# A helical minibinder against a Streptomyces glyoxalase-like protein

The target was a glyoxalase-like domain-containing protein from Streptomyces, possibly represented here by a single domain. The site combined a surface of β-strands with neighbouring loops rich in acidic residues, and the binder was a 75-residue helical miniprotein. All structures and binding outcomes described here were computed rather than measured.

Target sequence: MICNFLLSRRLEPAELTEALADVVRVPRGQVDVCAGRDDFGERDWEAFVLCTYRPVRGDMAMSLDIQVQPSTAVHGAPVTEPELAVAFARGTGVTVLHPDDRIDSETYWLTDPAGTVTRARLLASDDEPTTYTVDAVETPVADFPGAEVTPLAETPCA

Starting binder: QRRRNRRSEENLELIIMALKRFGQKNPDMADHVAEGIQYARNLSKEAVPLTLKEAIEKVKENVPDEIAEALDELV

Computed backbone of the complex, before any changes:
């Protein structure tokens, strides 16, 4: 499984390691957390979970690229991207966004720490690091009071 | 327009991370991995909107079967 999470608040690398180990149900030694995307020399490529983090700006604080080795029932609970997002948000107290991988490239699933799941429209700048704005949500989200509350009509399965 | 590019770029970066891992575990295939990574970076520049699954299918067309099978295990 590979996925991208946008986090509403920054977590330290040790916090990322602990949260991912808990959610995926592996020892902390099976989680490798590294800054950036091109760090070949310092990674534990044999780890069950690989996480690369980078800063972002605006309504999001960081981006995570996560690879979990192929999940099976033998290794515990099945972990899909939505299930991982819910468990991660709950475990960390951080709001998590991940792509709605359908037609619309602006739509994300938003999961808050209380377990509320809604869709959000996210605008991304051309800046480096990227500035994200939570422009709209389908239900009110306390973290983003400036977001428009509106149906997001471009998702075919809503 | 960069919105679709941003998500497509992230999807291709996720695939590049998986290719880097495969290359570390299979050093005899390093040239094939490097070619696959370059192909993914070129796709990212083309501004074509790709879902993660679509991006995986396109990269698979440009790598040997061993790498393609490894990519299939990620979805």
């Amino acid at each position: 499984m590979i996925c991208n999470f946008l986090l509403s608040r920054r977590l330290e690398p040790a916090e990322l390691t602990e949260a991912l180990a808990d959610v995926v149900r592996v020892p902390r030694g099976q989680v490798d957390v590294c800054a950036g995307r091109d760090d070949f020399g310092e990674r534990d490529w044999e780890a069950f979970v690989l996480c690369t983090y980078r800063p972002v700006r605006g309504d999001m604080a960081m981006s995570l690229d996560i690879q979990v080795q192929p999940s099976t029932a033998v290794h515990g609970a099945p972990v899909t991207e939505p299930e991982l997002a819910v468990a991660f948000a709950r475990g960390t107290g951080v709001t998590v966004l991940h792509p709605d991988d359908r037609i619309d490239s602006e739509t994300y699933w938003l999961t808050d720490p209380a377990g509320t799941v809604t869709r959000a429209r996210l605008l991304a700048s051309d800046d480096e690091p990227t500035t994200y704005t939570v422009d709209a949500v389908e239900t009110p989200v306390a973290d983003f009071p400036g977001a428009e509350v509106t149906p997001l009509a471009e998702t075919p399965c809503a | 327009q960069r919105r679709r590019n941003r998500r497509s770029e992230e999807n291709l970066e996720l695939i590049i991370m998986a290719l880097k891992r495969f290359g570390q575990k299979n050093p005899d295939m390093a040239d094939h991995v490097a070619e696959g990574i370059q192909y993914a970076r070129n796709l990212s520049k083309e501004a074509v909107p790709l879902t993660l699954k679509e991006a995986i299918e396109k990269v698979k067309e440009n790598v040997p079967d061993e790498i393609a099978e490894a990519l299939d295990e990620l979805v």

The binder's first helix ran from the target's acidic loops around Asp100 and Asp126, across the strands bearing Ile2 and Asp65, to Trp45. Each variant was made from the running best, initially the starting binder, and compared with it. All mutations were in the binder.

## 1. p.Thr51Phe

The p.Thr51Phe variant came out about level in the prediction, and the starting binder was kept. In this binder loop, threonine had rested against target Asp101, whereas phenylalanine lay against Ile103 and Asp104. Binder Glu13 gained a salt bridge to target Arg54, while binder Lys25 lost one to Glu46. The changes may have cancelled out.

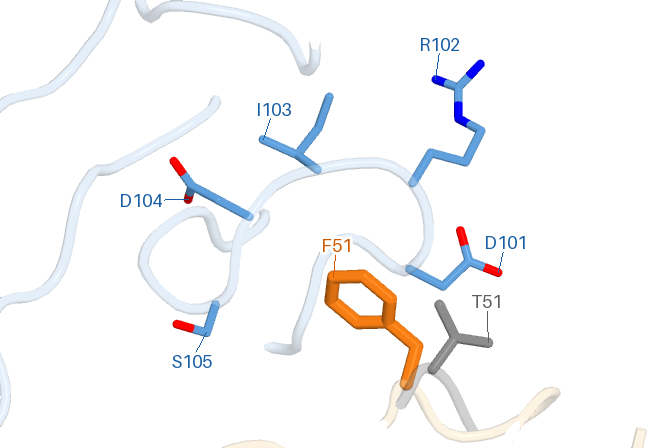
The p.Thr51Phe mutation near target Asp101, Ile103 and Asp104, with the old side chain gray, the new one orange and target residues blue. The close-ups each come from a single predicted structure, whose polar contacts are dashed; the discussion ignores those that don't recur across predictions.

## 2. p.Ile15Tyr

With p.Ile15Tyr, predicted affinity decreased sharply. Ile15, in the first helix, had no consistent target contact, yet the tyrosine variant could not be placed reliably. A bulky ring may have disturbed the binder's own packing.

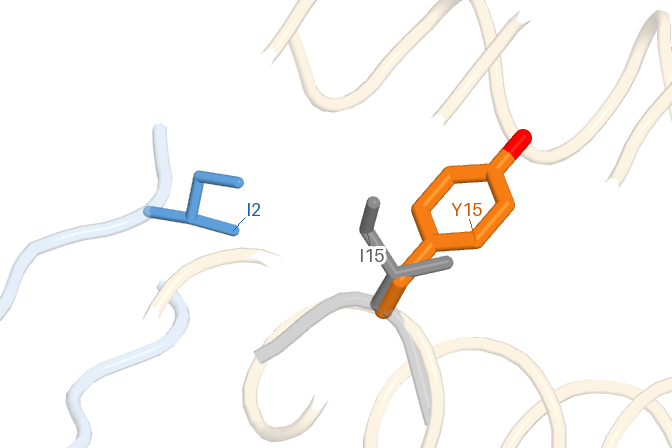
The p.Ile15Tyr mutation with target Ile2.

## 3. p.Arg6Gln and p.Ile15Phe

Combining p.Arg6Gln with p.Ile15Phe was computed to be highly unfavorable, leaving the binding mode uncertain. Binder Arg6 had lain against target Ala124 and Thr130, hydrogen-bonding to Thr130 and the backbone of Ser125, Asp126 and Asp127. Glutamine lacks its reach and charge, but another ring at position 15 could also have been responsible.

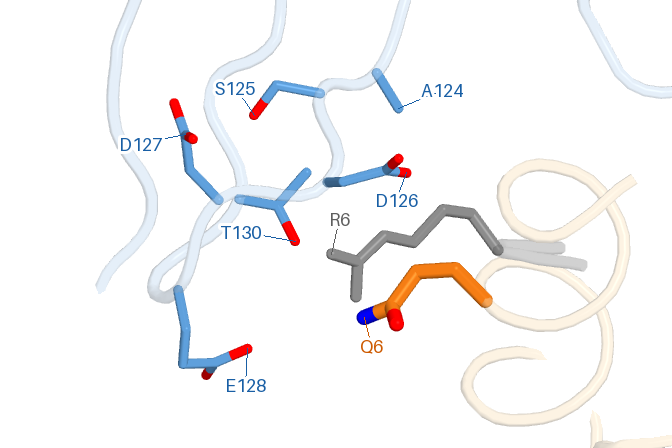
The p.Arg6Gln mutation, overlaid on the earlier design's pose, with target Ala124 to Glu128 and Thr130.

## 4. p.Met17Ser

The p.Met17Ser mutation was predicted to weaken binding greatly. Midway along the first helix, methionine had covered target Asp65, Ile66 and Gln67. Serine offered only a hydrogen bond to Gln67, and binder Glu10 lost contact with target Asn4. A small hydroxyl group apparently could not replace the surface buried by a long, flexible side chain.

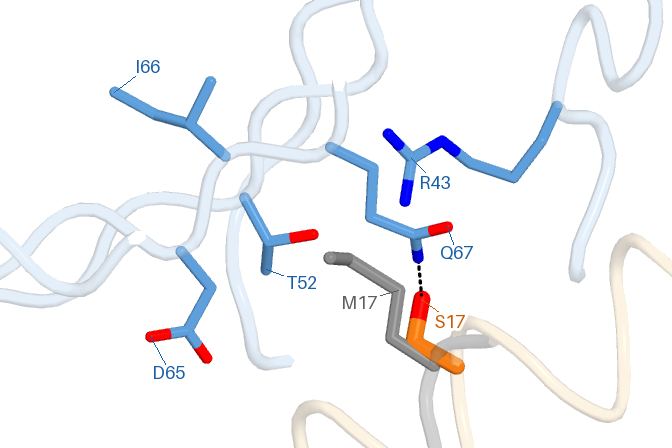
The p.Met17Ser mutation beside target Asp65, Ile66 and Gln67.

## 5. p.Gln24Ile

The p.Gln24Ile variant was inferior by the score. Both side chains met target Trp45 from the end of the first helix, so added hydrophobicity brought no new partner. The neighbouring salt bridge from binder Lys25 to target Glu46 disappeared, which may have contributed.

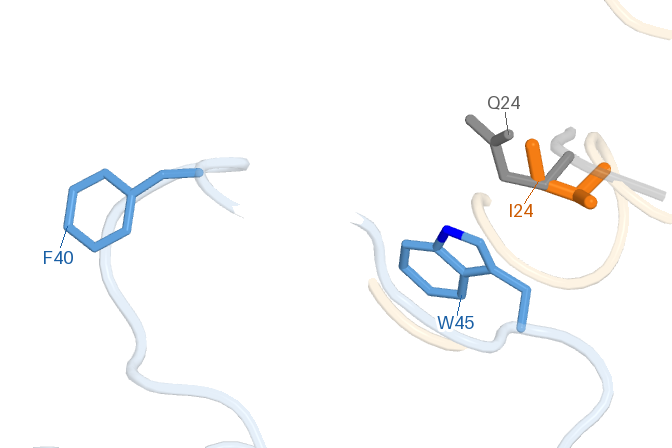
The p.Gln24Ile mutation with target Phe40 and Trp45.

## 6. p.Arg4Gln

Predicted affinity fell steeply with p.Arg4Gln, and no dependable complex emerged. Arg4, in the binder's opening loop, had no persistent partner, so contacts did not explain the loss. Its charge may have provided longer-range attraction to the acidic target.

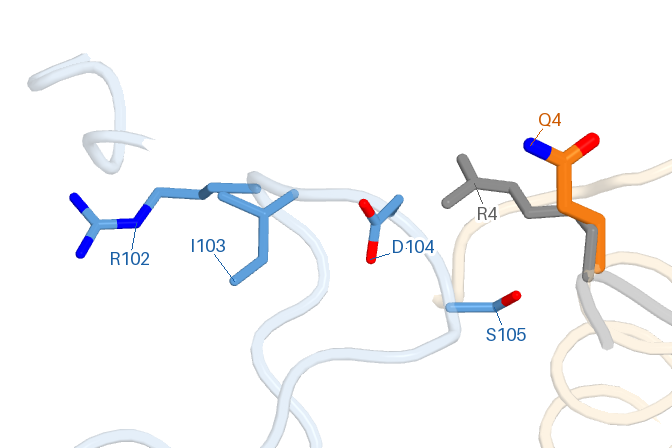
The p.Arg4Gln mutation with target Arg102 to Ser105.

## 7. p.Lys20Gln

The p.Lys20Gln variant came out ahead in the prediction and became the running best. Lysine had paired with target Asp38 and leaned on Trp45. Glutamine gave up the salt bridge but lay against both Phe40 and Trp45. A neutral amide may have suited this aromatic patch, and exposed salt bridges often contribute little because water competes for both charges.

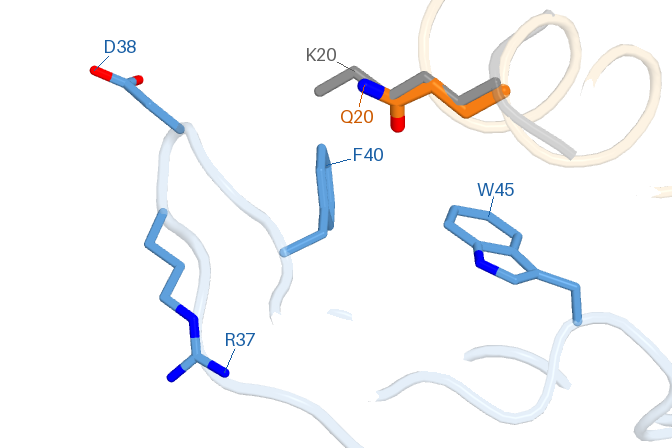
The p.Lys20Gln mutation among target Asp38, Phe40 and Trp45.

## 8. p.Arg7Lys and p.Leu74Ala

Together, p.Arg7Lys and p.Leu74Ala were predicted to strengthen binding, and both were carried forward. Binder Arg7 had contacted target Pro99 and Ser105 and donated hydrogen bonds to the surrounding backbone. Lysine also bonded to that backbone, formed a salt bridge with Asp100 and reached Ile103 and Tyr108. Its compact charged tip plausibly fitted among the loop's oxygen atoms.

In the binder's fourth helix, Leu74 had rested against target Ile2, whereas Ala74 made backbone hydrogen bonds with Met1 and Ile2. Either mutation, or both, could have supplied the gain.

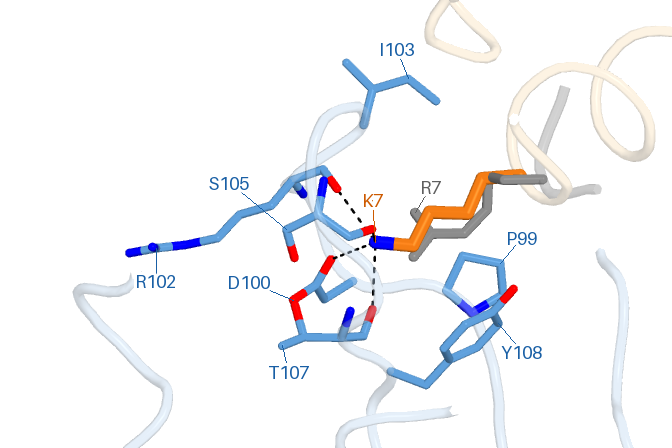
The p.Arg7Lys mutation with target Pro99, Asp100, Arg102, Ser105, Thr107 and Tyr108.

## 9. p.Glu10Gln and p.Met17Leu

The pairing of p.Glu10Gln and p.Met17Leu fell behind in the prediction. Glutamine removed a negative charge near target Asp65 and hydrogen-bonded to Asn4, Tyr108 and Tyr132. Leucine kept methionine's contact with target Asp65 but exchanged Gln67 for Trp45. The branched side chain may have fitted the strand less well, or burying the new amide may have been costly.

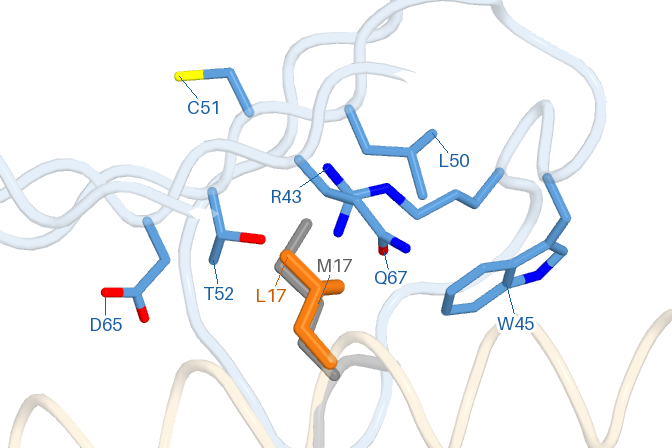
The p.Met17Leu mutation with target Trp45, Asp65 and Gln67.

## 10. p.Arg6Asn and p.Lys7Asn

Introducing p.Arg6Asn and p.Lys7Asn decreased predicted affinity drastically. Binder Asn6 merely grazed target Ser105, abandoning arginine's contacts, including a salt bridge to Asp126. Binder Asn7 retained only target Pro99. Short, neutral side chains seemed unable to engage the two acidic loops.

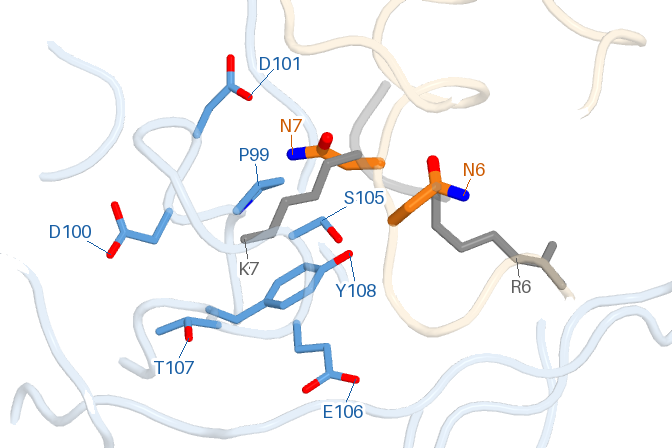
The p.Arg6Asn and p.Lys7Asn mutations near target Pro99, Asp100 and Ser105.

## 11. p.Arg6Lys and p.Gln24Arg

A variant carrying p.Arg6Lys and p.Gln24Arg was computed to be unfavorable. Binder Lys6 still met target Ala124 and Thr130 but lost the bonds to Ser125 and Asp126, while Arg24 contacted Trp45 as glutamine had. Binder Lys7 also lost its salt bridge to target Asp100. Arginine's broad guanidinium group may have mattered beyond its charge at position 6, although that mutation was not isolated.

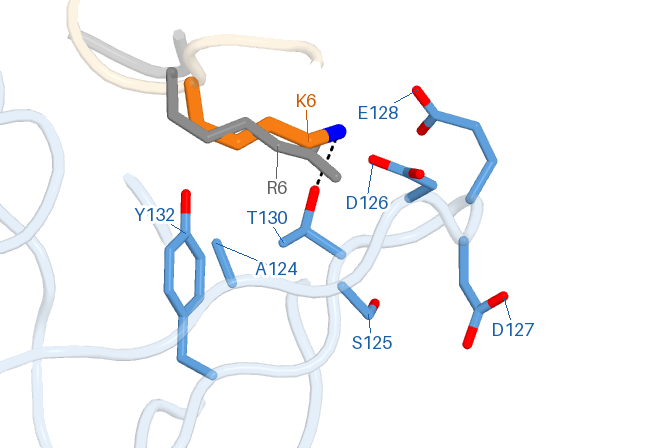
The p.Arg6Lys mutation with target Ala124, Ser125, Asp126 and Thr130.

## 12. p.Gln20Ile

By the score, p.Gln20Ile was far inferior. Glutamine had lain against target Trp45, but with isoleucine the binder had no trustworthy placement. Since lysine had also been accommodated, the position probably preferred a flexible, polar-tipped side chain to a β-branched hydrophobic one.

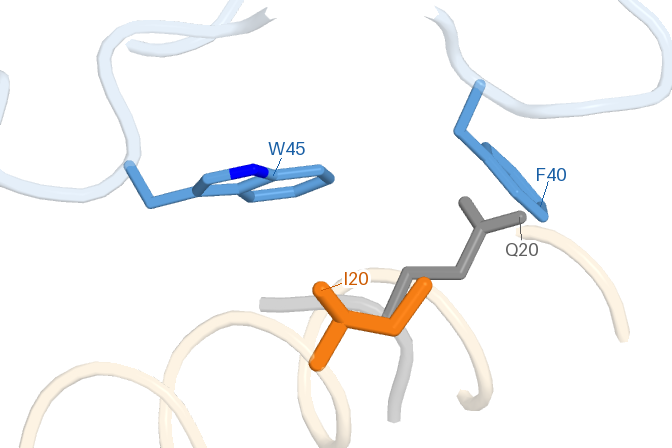
The p.Gln20Ile mutation beside target Phe40 and Trp45.

## 13. p.Leu14Phe and p.Ala74Val

The p.Leu14Phe and p.Ala74Val combination came out far behind in the prediction, without a well-defined complex. Binder Leu14 had nestled against target Ile2, Cys3 and Asp65, and Ala74 had bonded to the backbone of the target's first residues. Extra bulk at either position could have crowded this region.

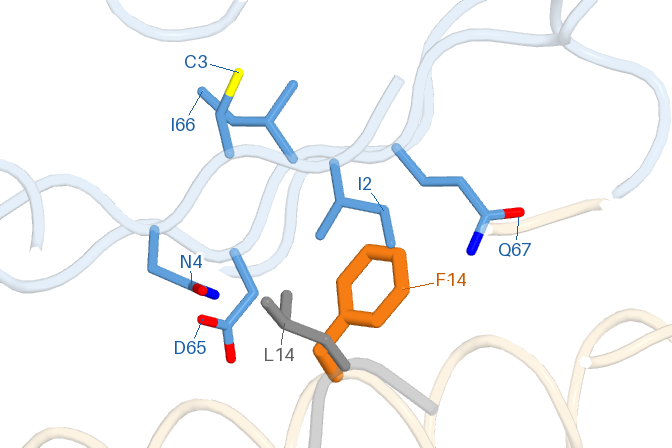
The p.Leu14Phe mutation with target Ile2, Cys3 and Asp65.

## 14. p.Leu52Trp and p.Glu73Met

Binding was predicted to weaken markedly with p.Leu52Trp and p.Glu73Met. Leu52, in the binder's third helix, had touched target Ile2, but tryptophan found no lasting partner. Position 73 only brushed target Pro70 before and after. Lost packing on Ile2 was a plausible cause, though either mutation might have disturbed the fold.

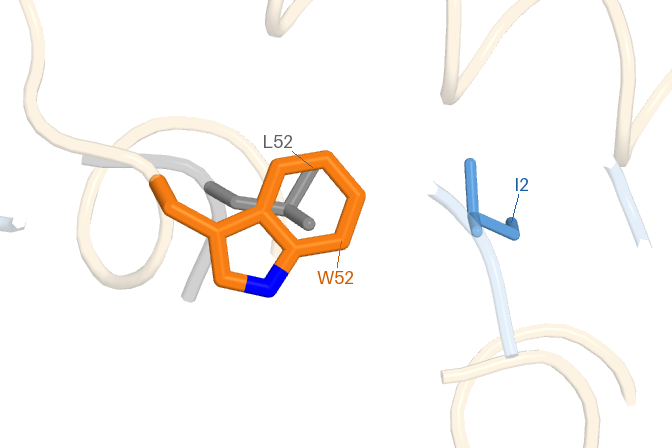
The p.Leu52Trp mutation with target Ile2.

## 15. p.Arg6Gln and p.Lys7Glu

Making p.Arg6Gln alongside p.Lys7Glu proved highly unfavorable in the calculation, and the binder's position became uncertain. The original side chains had formed salt bridges with target Asp126 and Asp100, respectively. Neutralizing one and reversing the other probably replaced attraction with repulsion.

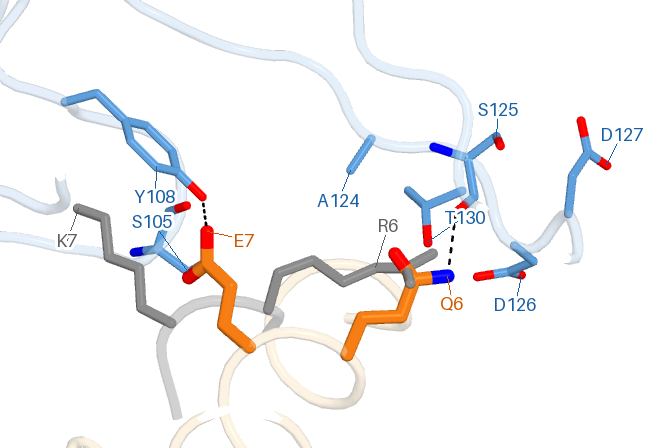
The p.Arg6Gln and p.Lys7Glu mutations with target Ser105, Tyr108, Asp126 and Thr130.

## 16. p.Glu13Lys and p.Leu14Met

Predicted affinity decreased with p.Glu13Lys and p.Leu14Met. Binder Glu13 had only skirted target Arg54 and Asp65, and lysine put a like charge near Arg54. Methionine kept leucine's partners and added target Ile66 and Gln67, but binder Met17 lost Asp65 and Ala74 lost its bond to Ile2. Repulsion or these displacements may have outweighed the additions.

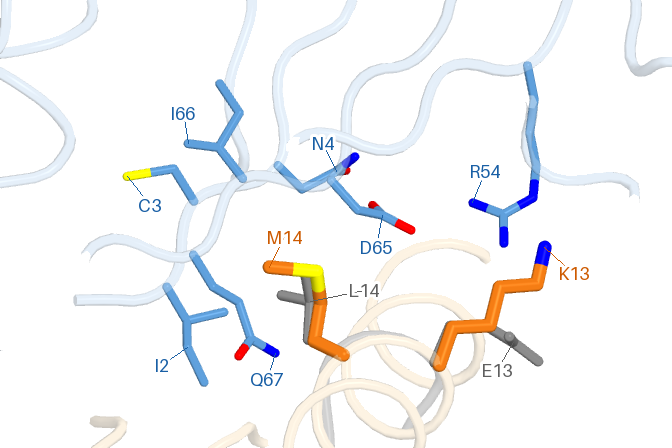
The p.Glu13Lys and p.Leu14Met mutations with target Ile2, Arg54, Asp65 and Gln67.

## 17. p.Ser8Leu and p.Leu14Trp

The variant with p.Ser8Leu and p.Leu14Trp was much inferior by the score and could not be docked convincingly. Binder Ser8 had made only marginal contact with target Ile103. Tryptophan, like phenylalanine earlier, may have been too large for leucine's place against target Ile2 and Cys3, though neither ring was tested alone.

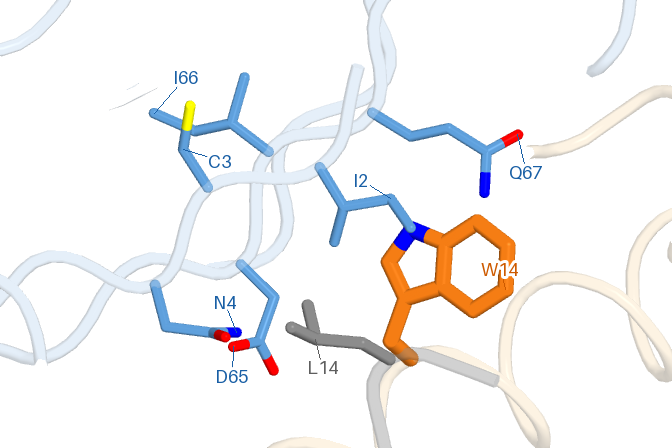
The p.Leu14Trp mutation with target Ile2, Cys3 and Asp65.

## 18. p.Glu10Pro

The p.Glu10Pro mutation was predicted to weaken binding severely. It removed the negative charge near target Asp65, but also the contact with Asn4. The binder shifted, and its Arg6 lost target Ala124 and Ser125. Proline, lacking a backbone amide hydrogen, probably distorted the first helix.

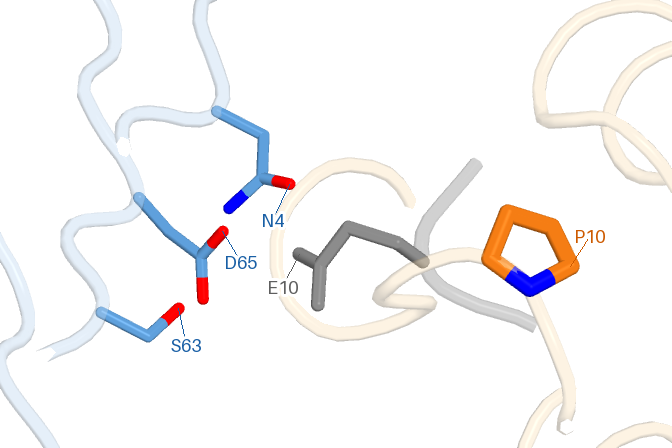
The p.Glu10Pro mutation with target Asn4, Ser63 and Asp65.

## 19. p.Glu10Leu and p.Lys25Leu

With p.Glu10Leu and p.Lys25Leu, predicted affinity increased, and both mutations were retained. Binder Leu10 kept target Asn4, added Pro99 and Tyr108, and carried no charge to repel Asp65. Binder Leu25 surrendered the salt bridge to target Glu46 but lay against both that residue and Trp45. Nonpolar packing plausibly helped, although the two contributions could not be separated.

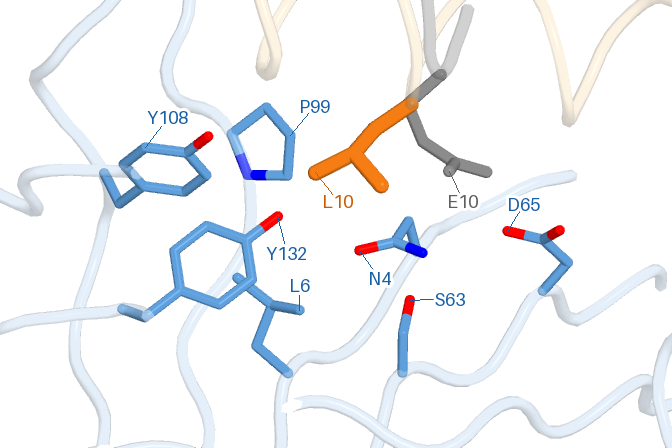
The p.Glu10Leu mutation among target Asn4, Asp65, Pro99 and Tyr108.

## What the predictions favored

The best design overall carried p.Arg7Lys, p.Glu10Leu, p.Lys20Gln, p.Lys25Leu and p.Leu74Ala. It came out far ahead of the starting binder, with a confidently predicted interface.

Final binder: QRRRNRKSELNLELIIMALQRFGQLNPDMADHVAEGIQYARNLSKEAVPLTLKEAIEKVKENVPDEIAEALDEAV

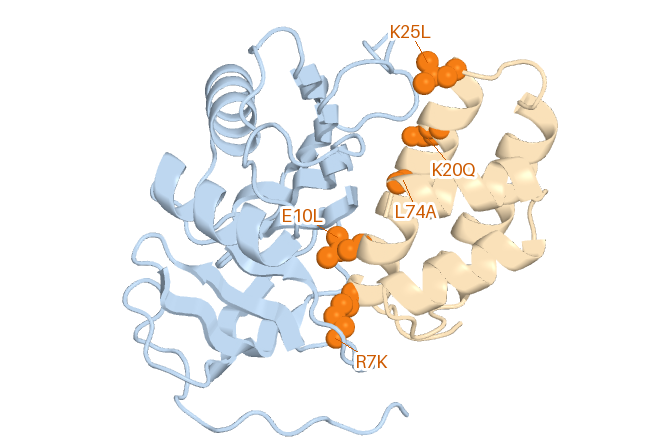
The final complex, with the target pale blue, the binder pale orange and side chains that differ from the start as orange spheres.

The predictions favored long, positive side chains facing the target's acidic loops. In the final model, binder Arg4 paired with target Glu128, Arg6 with Asp126, and Lys7 with Asp100 and Asp104.

Over the strands, they favored nonpolar side chains of moderate size: binder Leu10 against target Pro99 and Tyr108, Leu14 and Leu52 against Ile2, and Met17 across Asp65 and Gln67. Binder Glu13 paired with target Arg54, and the small Ala74 bonded through its backbone to target Met1 and Ile2. Target Trp45 was surrounded by binder Gln20, Gln24, Leu25 and the unvaried Arg21.

The predictions disfavored removing positive charge near the binder's N-terminus, serine at position 17, isoleucine at 20 or 24, and proline at 10. Variants with aromatic rings at binder positions 14, 15 or 52 also fared poorly, though only tyrosine at 15 was tested alone.